# Engineering a nanobody against an 8-oxo-dGTP diphosphatase

A phenylalanine projects from a loop of the target, an 8-oxo-dGTP diphosphatase from an unclassified Elusimicrobiota bacterium. With a leucine, an isoleucine and two tyrosines, it offers hydrophobic surface in a site that also holds lysines and aspartates. The binder is a 117-residue nanobody. All structures and binding outcomes here are computed predictions, not measurements.

Target sequence: MRQVALAIIRKKGKYLVEKYKDDISGIYFYKFMGGGIEEGETPQKALEREIREELKSEITSISEPQICEDEFTYLGIKREIKAFLMEAEFKNEDDYDFSQKLVYSPEGKFLSIAMWKSIEEIKAEGLQLYPRSVADKLK

Starting nanobody: QVQLVESGGGLVQSGDSLRLSCTASGRISDLVYLGWYRQAPGKRRELVADIVLDEFIGYADSVKGRFTISRDNTKDTVYLQMNSLKPEDTAVYYCNAQGDEPSADYWGKGTQVTVSS

The predicted pose of the binder on its target:
Amino acid sequence: MRQVALAIIRKKGKYLVEKYKDDISGIYFYKFMGGGIEEGETPQKALEREIREELKSEITSISEPQICEDEFTYLGIKREIKAFLMEAEFKNEDDYDFSQKLVYSPEGKFLSIAMWKSIEEIKAEGLQLYPRSVADKLK
Amino acid sequence: QVQLVESGGGLVQSGDSLRLSCTASGRISDLVYLGWYRQAPGKRRELVADIVLDEFIGYADSVKGRFTISRDNTKDTVYLQMNSLKPEDTAVYYCNAQGDEPSADYWGKGTQVTVSS
Repeated sequence: MRQVALAIIRKKGKYLVEKYKDDISGIYFYKFMGGGIEEGETPQKALEREIREELKSEITSISEPQICEDEFTYLGIKREIKAFLMEAEFKNEDDYDFSQKLVYSPEGKFLSIAMWKSIEEIKAEGLQLYPRSVADKLK
Repeated sequence: QVQLVESGGGLVQSGDSLRLSCTASGRISDLVYLGWYRQAPGKRRELVADIVLDEFIGYADSVKGRFTISRDNTKDTVYLQMNSLKPEDTAVYYCNAQGDEPSADYWGKGTQVTVSS
């Protein structure tokens, strides 16, 4: 089961999320920002590293993790994750000032779009936000 | 390398409209991100509006409902229609474009917009 560190970062009633396209199904979905926890990393260190890599930003005020599990199909493959969700803030207030940012893979290819969305906006699009149990709790 | 040239700036009065253009030296259909930013004297550069994948459009709260971003792929041009202009919209406006790789990040030299009261 893959372990991931995910950030809950808020801006004016909206959350920082990534929009992905599943190239097999042709459907978009959302997830919270973050990525895989590497061997020997704490969830907090993994989250700091991922946000630095994806957004070139530093985070602070990182909460204790809330743990949940989810499963979903992506690129035709059923996947299971254990997510460590942590509330966080950008250290530099200027890092909140964007509408959309391109997120690139480590290999230098466009991967996803970082943006600010409310839960209501995502529901109106008819798209899923992962992990689903966390999305159901947020306003 | 893609070059971006903004045009259409000028001096206008409060309540007026103005349309900015940003023309690219390459095909904008090959670009992933197109955006307008602005910088007033003594302030940092801030987002105004953007488009991703010719589909996903965003606006800064301060311009929502007044400004419209659009693109014409046949002319390789991005537009910013600015309606109901206010003195606080006074700034140098910059065009930004980004491609499929991180090194593909291009900026224009900017065009001045001045809104008098």

Numbering is sequential along each chain and follows no antibody scheme. Every mutation is made in the nanobody, and each mutant is compared with the template, the best design so far.

Mutant 1 is p.Glu55Trp + p.Pro102Asp. Glu55 in CDR2 grazes target Tyr28, while Pro102 in CDR3 rests against target Tyr104 and Gly108. The predicted effect on binding: severe impairment. No reliable complex emerges. Either the bulky indole or the loss of proline's rigid ring could be responsible.

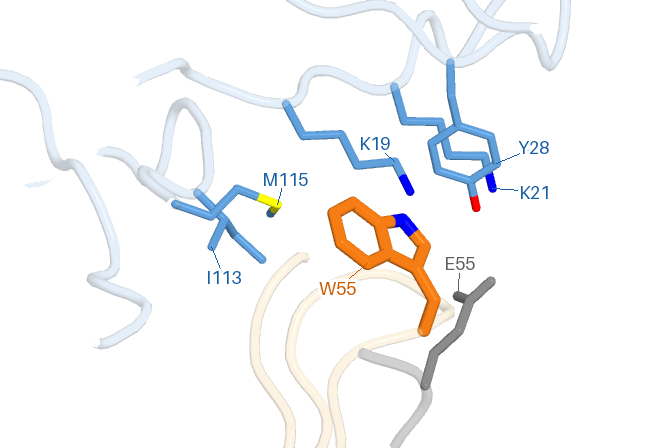
The p.Glu55Trp site near target Lys19, Tyr28 and Ile113, with the old side chain gray, the new one orange and target residues blue. Only one of the repeated predictions is pictured each time, with dashes for its possible hydrogen bonds; the text counts only contacts that most of the models share.

Mutant 2 is p.Tyr33Leu + p.Ile57Leu. Tyr33 in CDR1 lies against target Leu102, and Ile57 in CDR2 brushes target Gln100. For this pair, predicted binding holds about level, and the template stays. Both leucines keep the old contacts, and framework Arg44 gains one with target Asp97. Position 33 apparently can do without an aromatic ring.

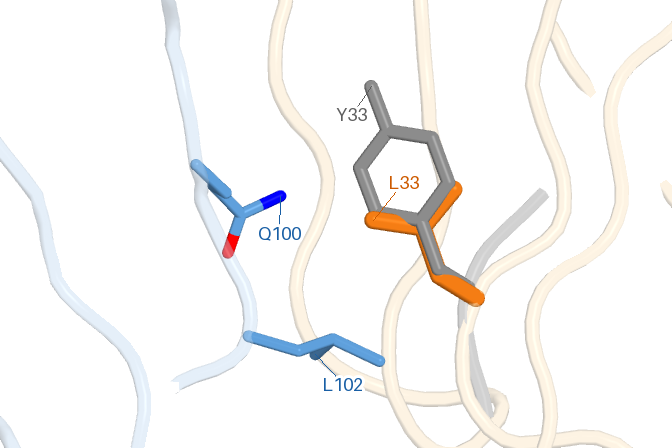
The p.Tyr33Leu site with target Gln100 and Leu102.

Mutant 3 is p.Val32Tyr + p.Gly99Val. Val32 in CDR1 nestles against target Leu102 and Phe110; Gly99 in CDR3 hydrogen-bonds through its backbone to target Tyr104. The point to note is that the modelled interaction weakens greatly. The mutant cannot be placed confidently. Tyrosine may overfill the space, or valine may distort a backbone shape that glycine allows.

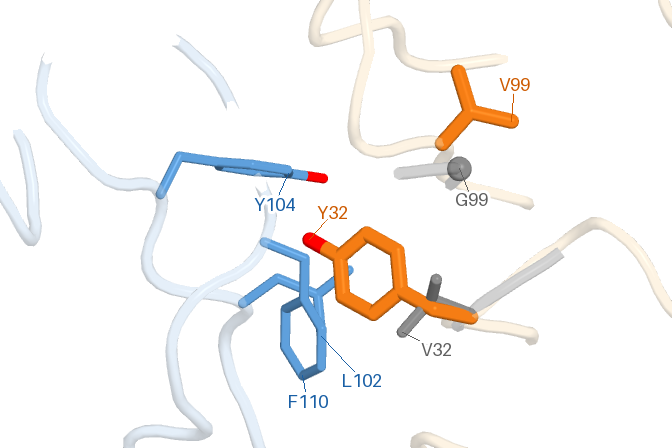
Mutations p.Val32Tyr + p.Gly99Val, overlaid on the template's pose, with target Leu102, Tyr104 and Phe110.

Mutant 4 is p.Val52Tyr + p.Pro102Phe. Val52 in CDR2 sits among target Gln100, Leu102 and Ile113, and Pro102 meets target Tyr104 and Gly108. Relative to the template, the predicted association is far weaker. Its geometry is uncertain, but one or both aromatic rings may be too large for places held by compact residues.

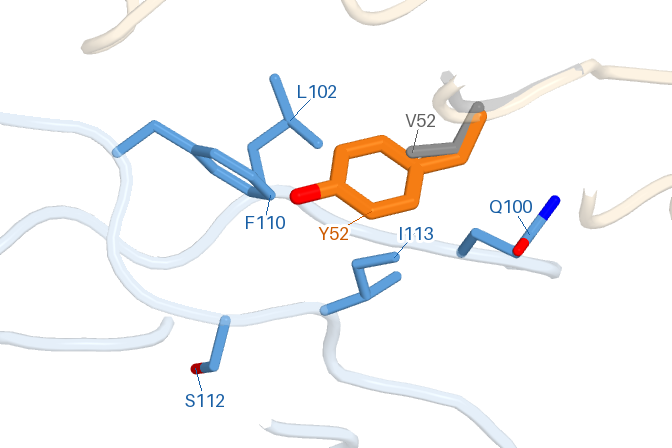
Mutation p.Val52Tyr, overlaid on the template's pose, with target Gln100, Leu102 and Ile113.

Mutant 5 is p.Asp50Asn + p.Leu53Arg, both in CDR2. Asp50 hydrogen-bonds to target Ser99 and Gln100, while Leu53 leans on target Phe110. The expected result: a large loss of binding, with no dependable model of the contacts. Asparagine replaces an acceptor oxygen with a donor group, and arginine puts charge at a hydrophobic contact; either might be costly.

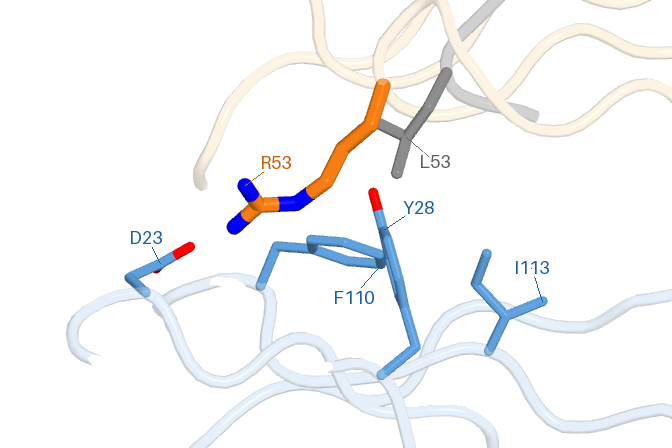
The p.Leu53Arg site with target Asp23, Tyr28, Phe110 and Ile113.

Mutant 6 is p.Val32Trp + p.Leu53Tyr. Both original residues touch target Phe110, and Val32 also reaches target Leu102. Here computed binding worsens sharply, and no convincing arrangement is found. The target's phenyl ring plausibly fits better against small aliphatic groups than against additional rings.

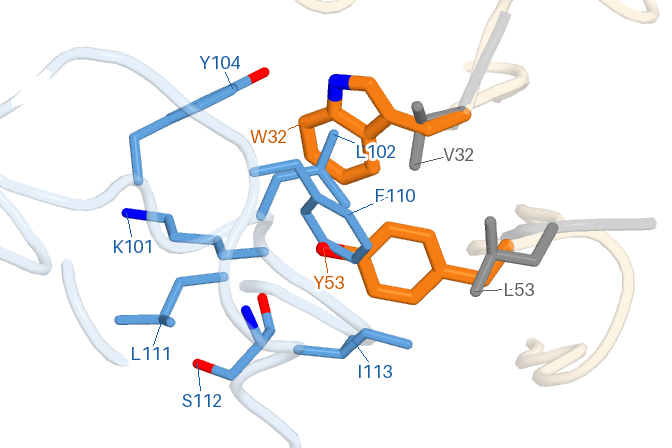
Mutations p.Val32Trp + p.Leu53Tyr, overlaid on the template's pose, with target Leu102 and Phe110.

Mutant 7 is p.Val52Arg + p.Asp100Leu. Val52 contacts target Gln100, Leu102 and Ile113; Asp100 in CDR3 shares a main-chain hydrogen bond with target Phe110. What matters is that the pair is predicted to weaken the interaction drastically. New contacts cannot be assigned. Burying a long, charged arginine in valine's place is a likely penalty, although leucine may contribute.

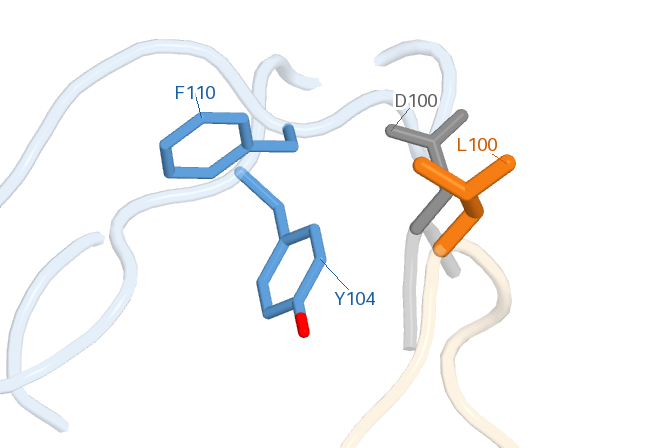
Mutation p.Asp100Leu, overlaid on the template's pose, with target Tyr104 and Phe110.

Mutant 8 is p.Asp54Glu + p.Pro102Met. Asp54 in CDR2 makes no lasting target contact, whereas Pro102 adjoins target Tyr104 and Gly108. Compared with the template, the modelled association strengthens, and this mutant becomes the template. Glu54 still has no steady partner. Met102 keeps proline's contacts and adds a main-chain hydrogen bond with target Gly108, while framework Arg44 reaches target Asp97. Proline lacks a backbone NH, so replacing it may permit the new bond, though neither mutation is tested alone.

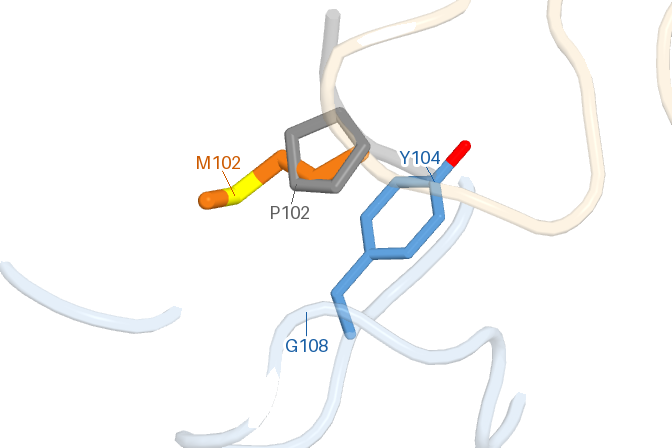
The p.Pro102Met site with target Tyr104 and Gly108.

Mutant 9 is p.Phe56Leu + p.Gly58His, both in CDR2. Phe56 lies against target Lys19, Tyr28 and Ile113, and its backbone bonds to target Gln100. Gly58 skims target Ser99 and Gln100. The forecast for binding: major impairment. The complex is no longer well defined. Leucine may cover too little of the ring's footprint, or histidine may crowd the target loop.

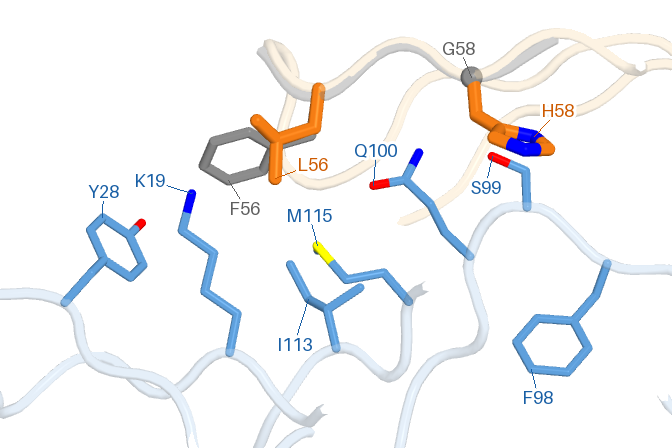
Mutations p.Phe56Leu + p.Gly58His, overlaid on the template's pose, with target Lys19, Tyr28, Ser99, Gln100 and Ile113.

Mutant 10 is p.Gly58Asn + p.Asp100Ser. Gly58 borders target Ser99 and Gln100. In this template, Asp100 forms a salt bridge with target Lys109 besides its backbone bond to target Phe110. With these changes, predicted binding falls steeply, leaving no trustworthy placement. Position 58 may lack room for a side chain, but that cannot be separated from the effect of serine.

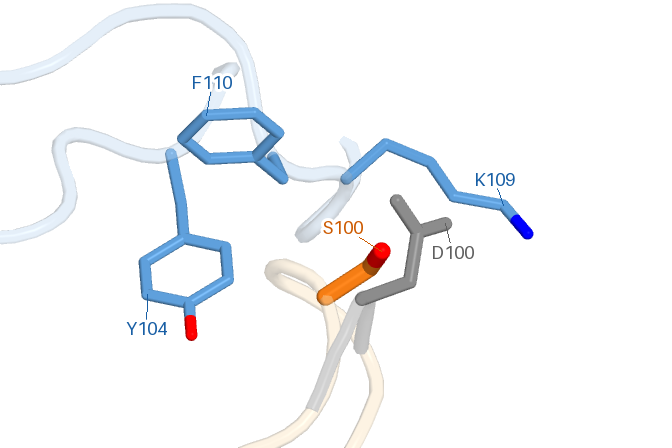
Mutation p.Asp100Ser, overlaid on the template's pose, with target Lys109 and Phe110.

Mutant 11 is p.Val32Ile + p.Glu101Trp. Val32 touches target Leu102 and Phe110; Glu101 in CDR3 lightly contacts target Tyr104, Gly108 and Lys109. The main finding is a much weaker computed interaction, without a credible bound structure. Even one extra carbon may be too much at position 32, or tryptophan may disturb the fit of CDR3.

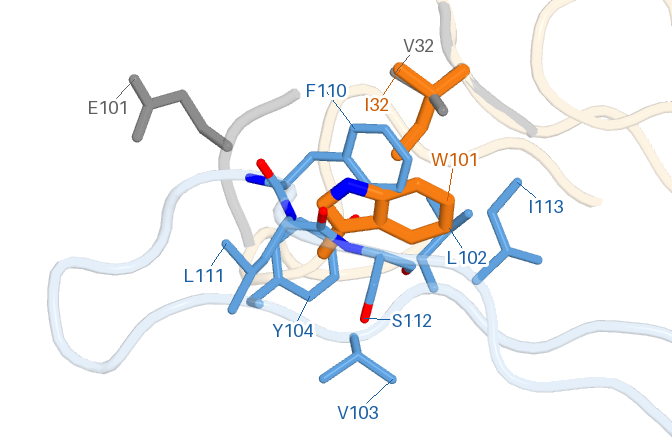
Mutations p.Val32Ile + p.Glu101Trp, overlaid on the template's pose, with target Leu102, Tyr104 and Phe110.

Mutant 12 is p.Tyr33Asp + p.Ile57Thr. Tyr33 covers target Leu102, and Ile57 just reaches target Gln100. Against the template, the expected association weakens greatly, and the binding mode is unresolved. Since leucines are tolerated at both positions, lost hydrophobic character is a reasonable explanation, particularly with a carboxylate beside the target's leucine.

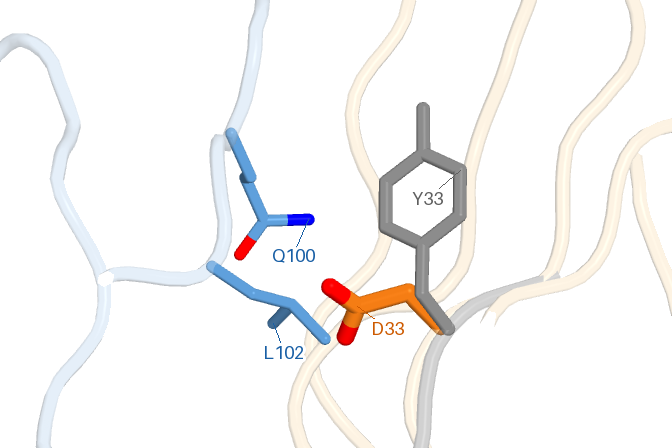
Mutation p.Tyr33Asp, overlaid on the template's pose, with target Gln100 and Leu102.

Mutant 13 is p.Gly58Asn + p.Asp100Arg. Gly58 sits by target Ser99 and Gln100, while Asp100 pairs with target Lys109 and the backbone of target Phe110. The predicted consequence: heavily impaired binding. No contacts can be read reliably. Asn58, shared with mutant 10, is the common suspect, although both mutants also alter position 100.

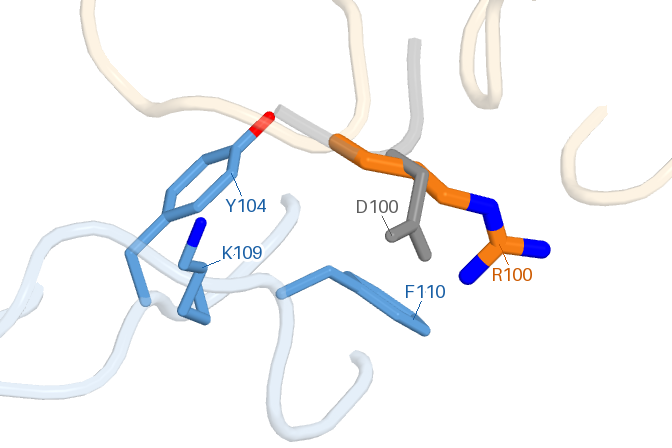
The p.Asp100Arg site with target Tyr104, Lys109 and Phe110.

Mutant 14 is p.Asp100Ala + p.Met102Phe. Asp100 engages target Lys109 and Phe110; Met102 lies along target Tyr104 and bonds to target Gly108. In this case modelled binding worsens markedly, and the nanobody has no clear orientation. Phe102 also occurs in mutant 4, suggesting, without proving, that a rigid ring fits poorly here.

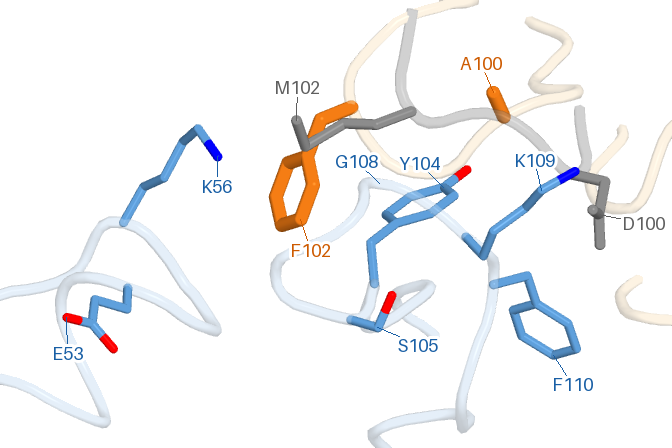
Mutations p.Asp100Ala + p.Met102Phe, overlaid on the template's pose, with target Tyr104, Gly108, Lys109 and Phe110.

Mutant 15 is p.Asp100Arg + p.Met102Glu. Asp100 again starts against target Lys109 and Phe110, and Met102 against target Tyr104 and Gly108. The thing to know is that the predicted interaction strengthens, making this the new template. Arg100 gives up aspartate's salt bridge but keeps the backbone bond and now rests on target Phe110. Glu102 retains methionine's contacts and adds a salt bridge to target Lys56. Both long side chains probably supply packing surface, with glutamate also reaching a complementary charge; their separate shares are unknown. Arginine's acceptance here further implicates Asn58 in mutant 13.

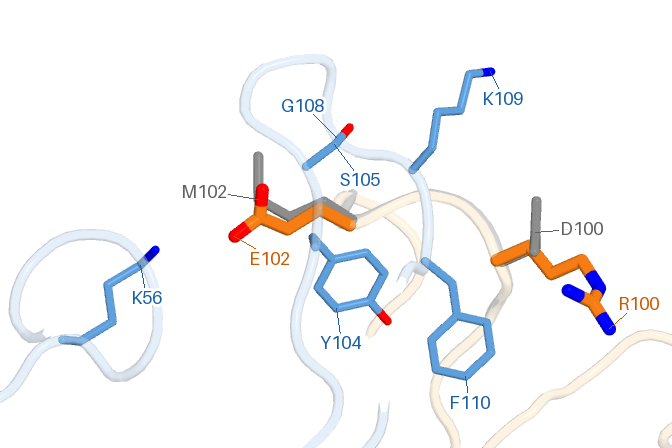
Mutations p.Asp100Arg + p.Met102Glu with target Lys56, Tyr104, Gly108 and Phe110.

The best design is mutant 15, which differs from the start by p.Asp54Glu + p.Asp100Arg + p.Pro102Glu. It is predicted to bind far better than the starting nanobody, through a confidently modelled interface.

Final nanobody: QVQLVESGGGLVQSGDSLRLSCTASGRISDLVYLGWYRQAPGKRRELVADIVLEEFIGYADSVKGRFTISRDNTKDTVYLQMNSLKPEDTAVYYCNAQGREESADYWGKGTQVTVSS

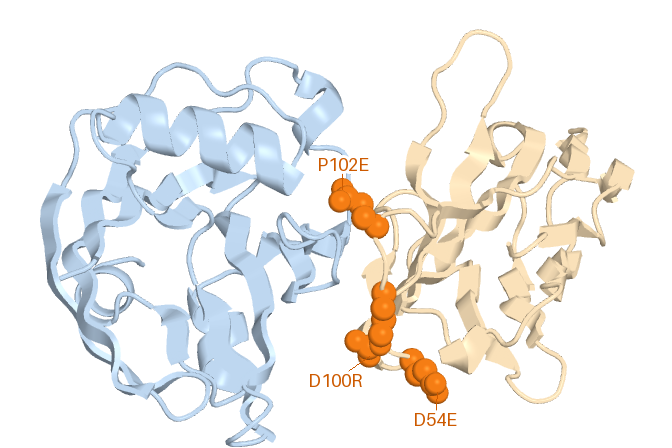
The whole final complex, with the target pale blue, the nanobody pale orange and side chains that differ from the start as orange spheres.

For this target, the predictions favor compact aliphatic residues, the nanobody's Val32, Val52 and Leu53, against the patch formed by target Leu102, Phe110 and Ile113. Tyrosine or leucine serves at binder position 33. They also favor keeping Phe56 against target Tyr28, and Asp50 and Gly58 beside target Ser99 and Gln100.

In CDR3, positions 99, 100 and 102 make backbone hydrogen bonds to target Tyr104, Phe110 and Gly108, respectively, with glycine retained at the first and long, flexible side chains favored at the others. Salt bridges complete the modelled interface: binder Glu102, Glu101 and Asp61 meet target Lys56, Lys109 and Lys12, and binder Arg44 meets target Asp94 and Asp97.

The predictions discourage extra bulk at binder positions 32, 52 and 58, charge on the hydrophobic patch, and phenylalanine at binder position 102. Because every mutation comes with a partner, each of these cautions remains an inference.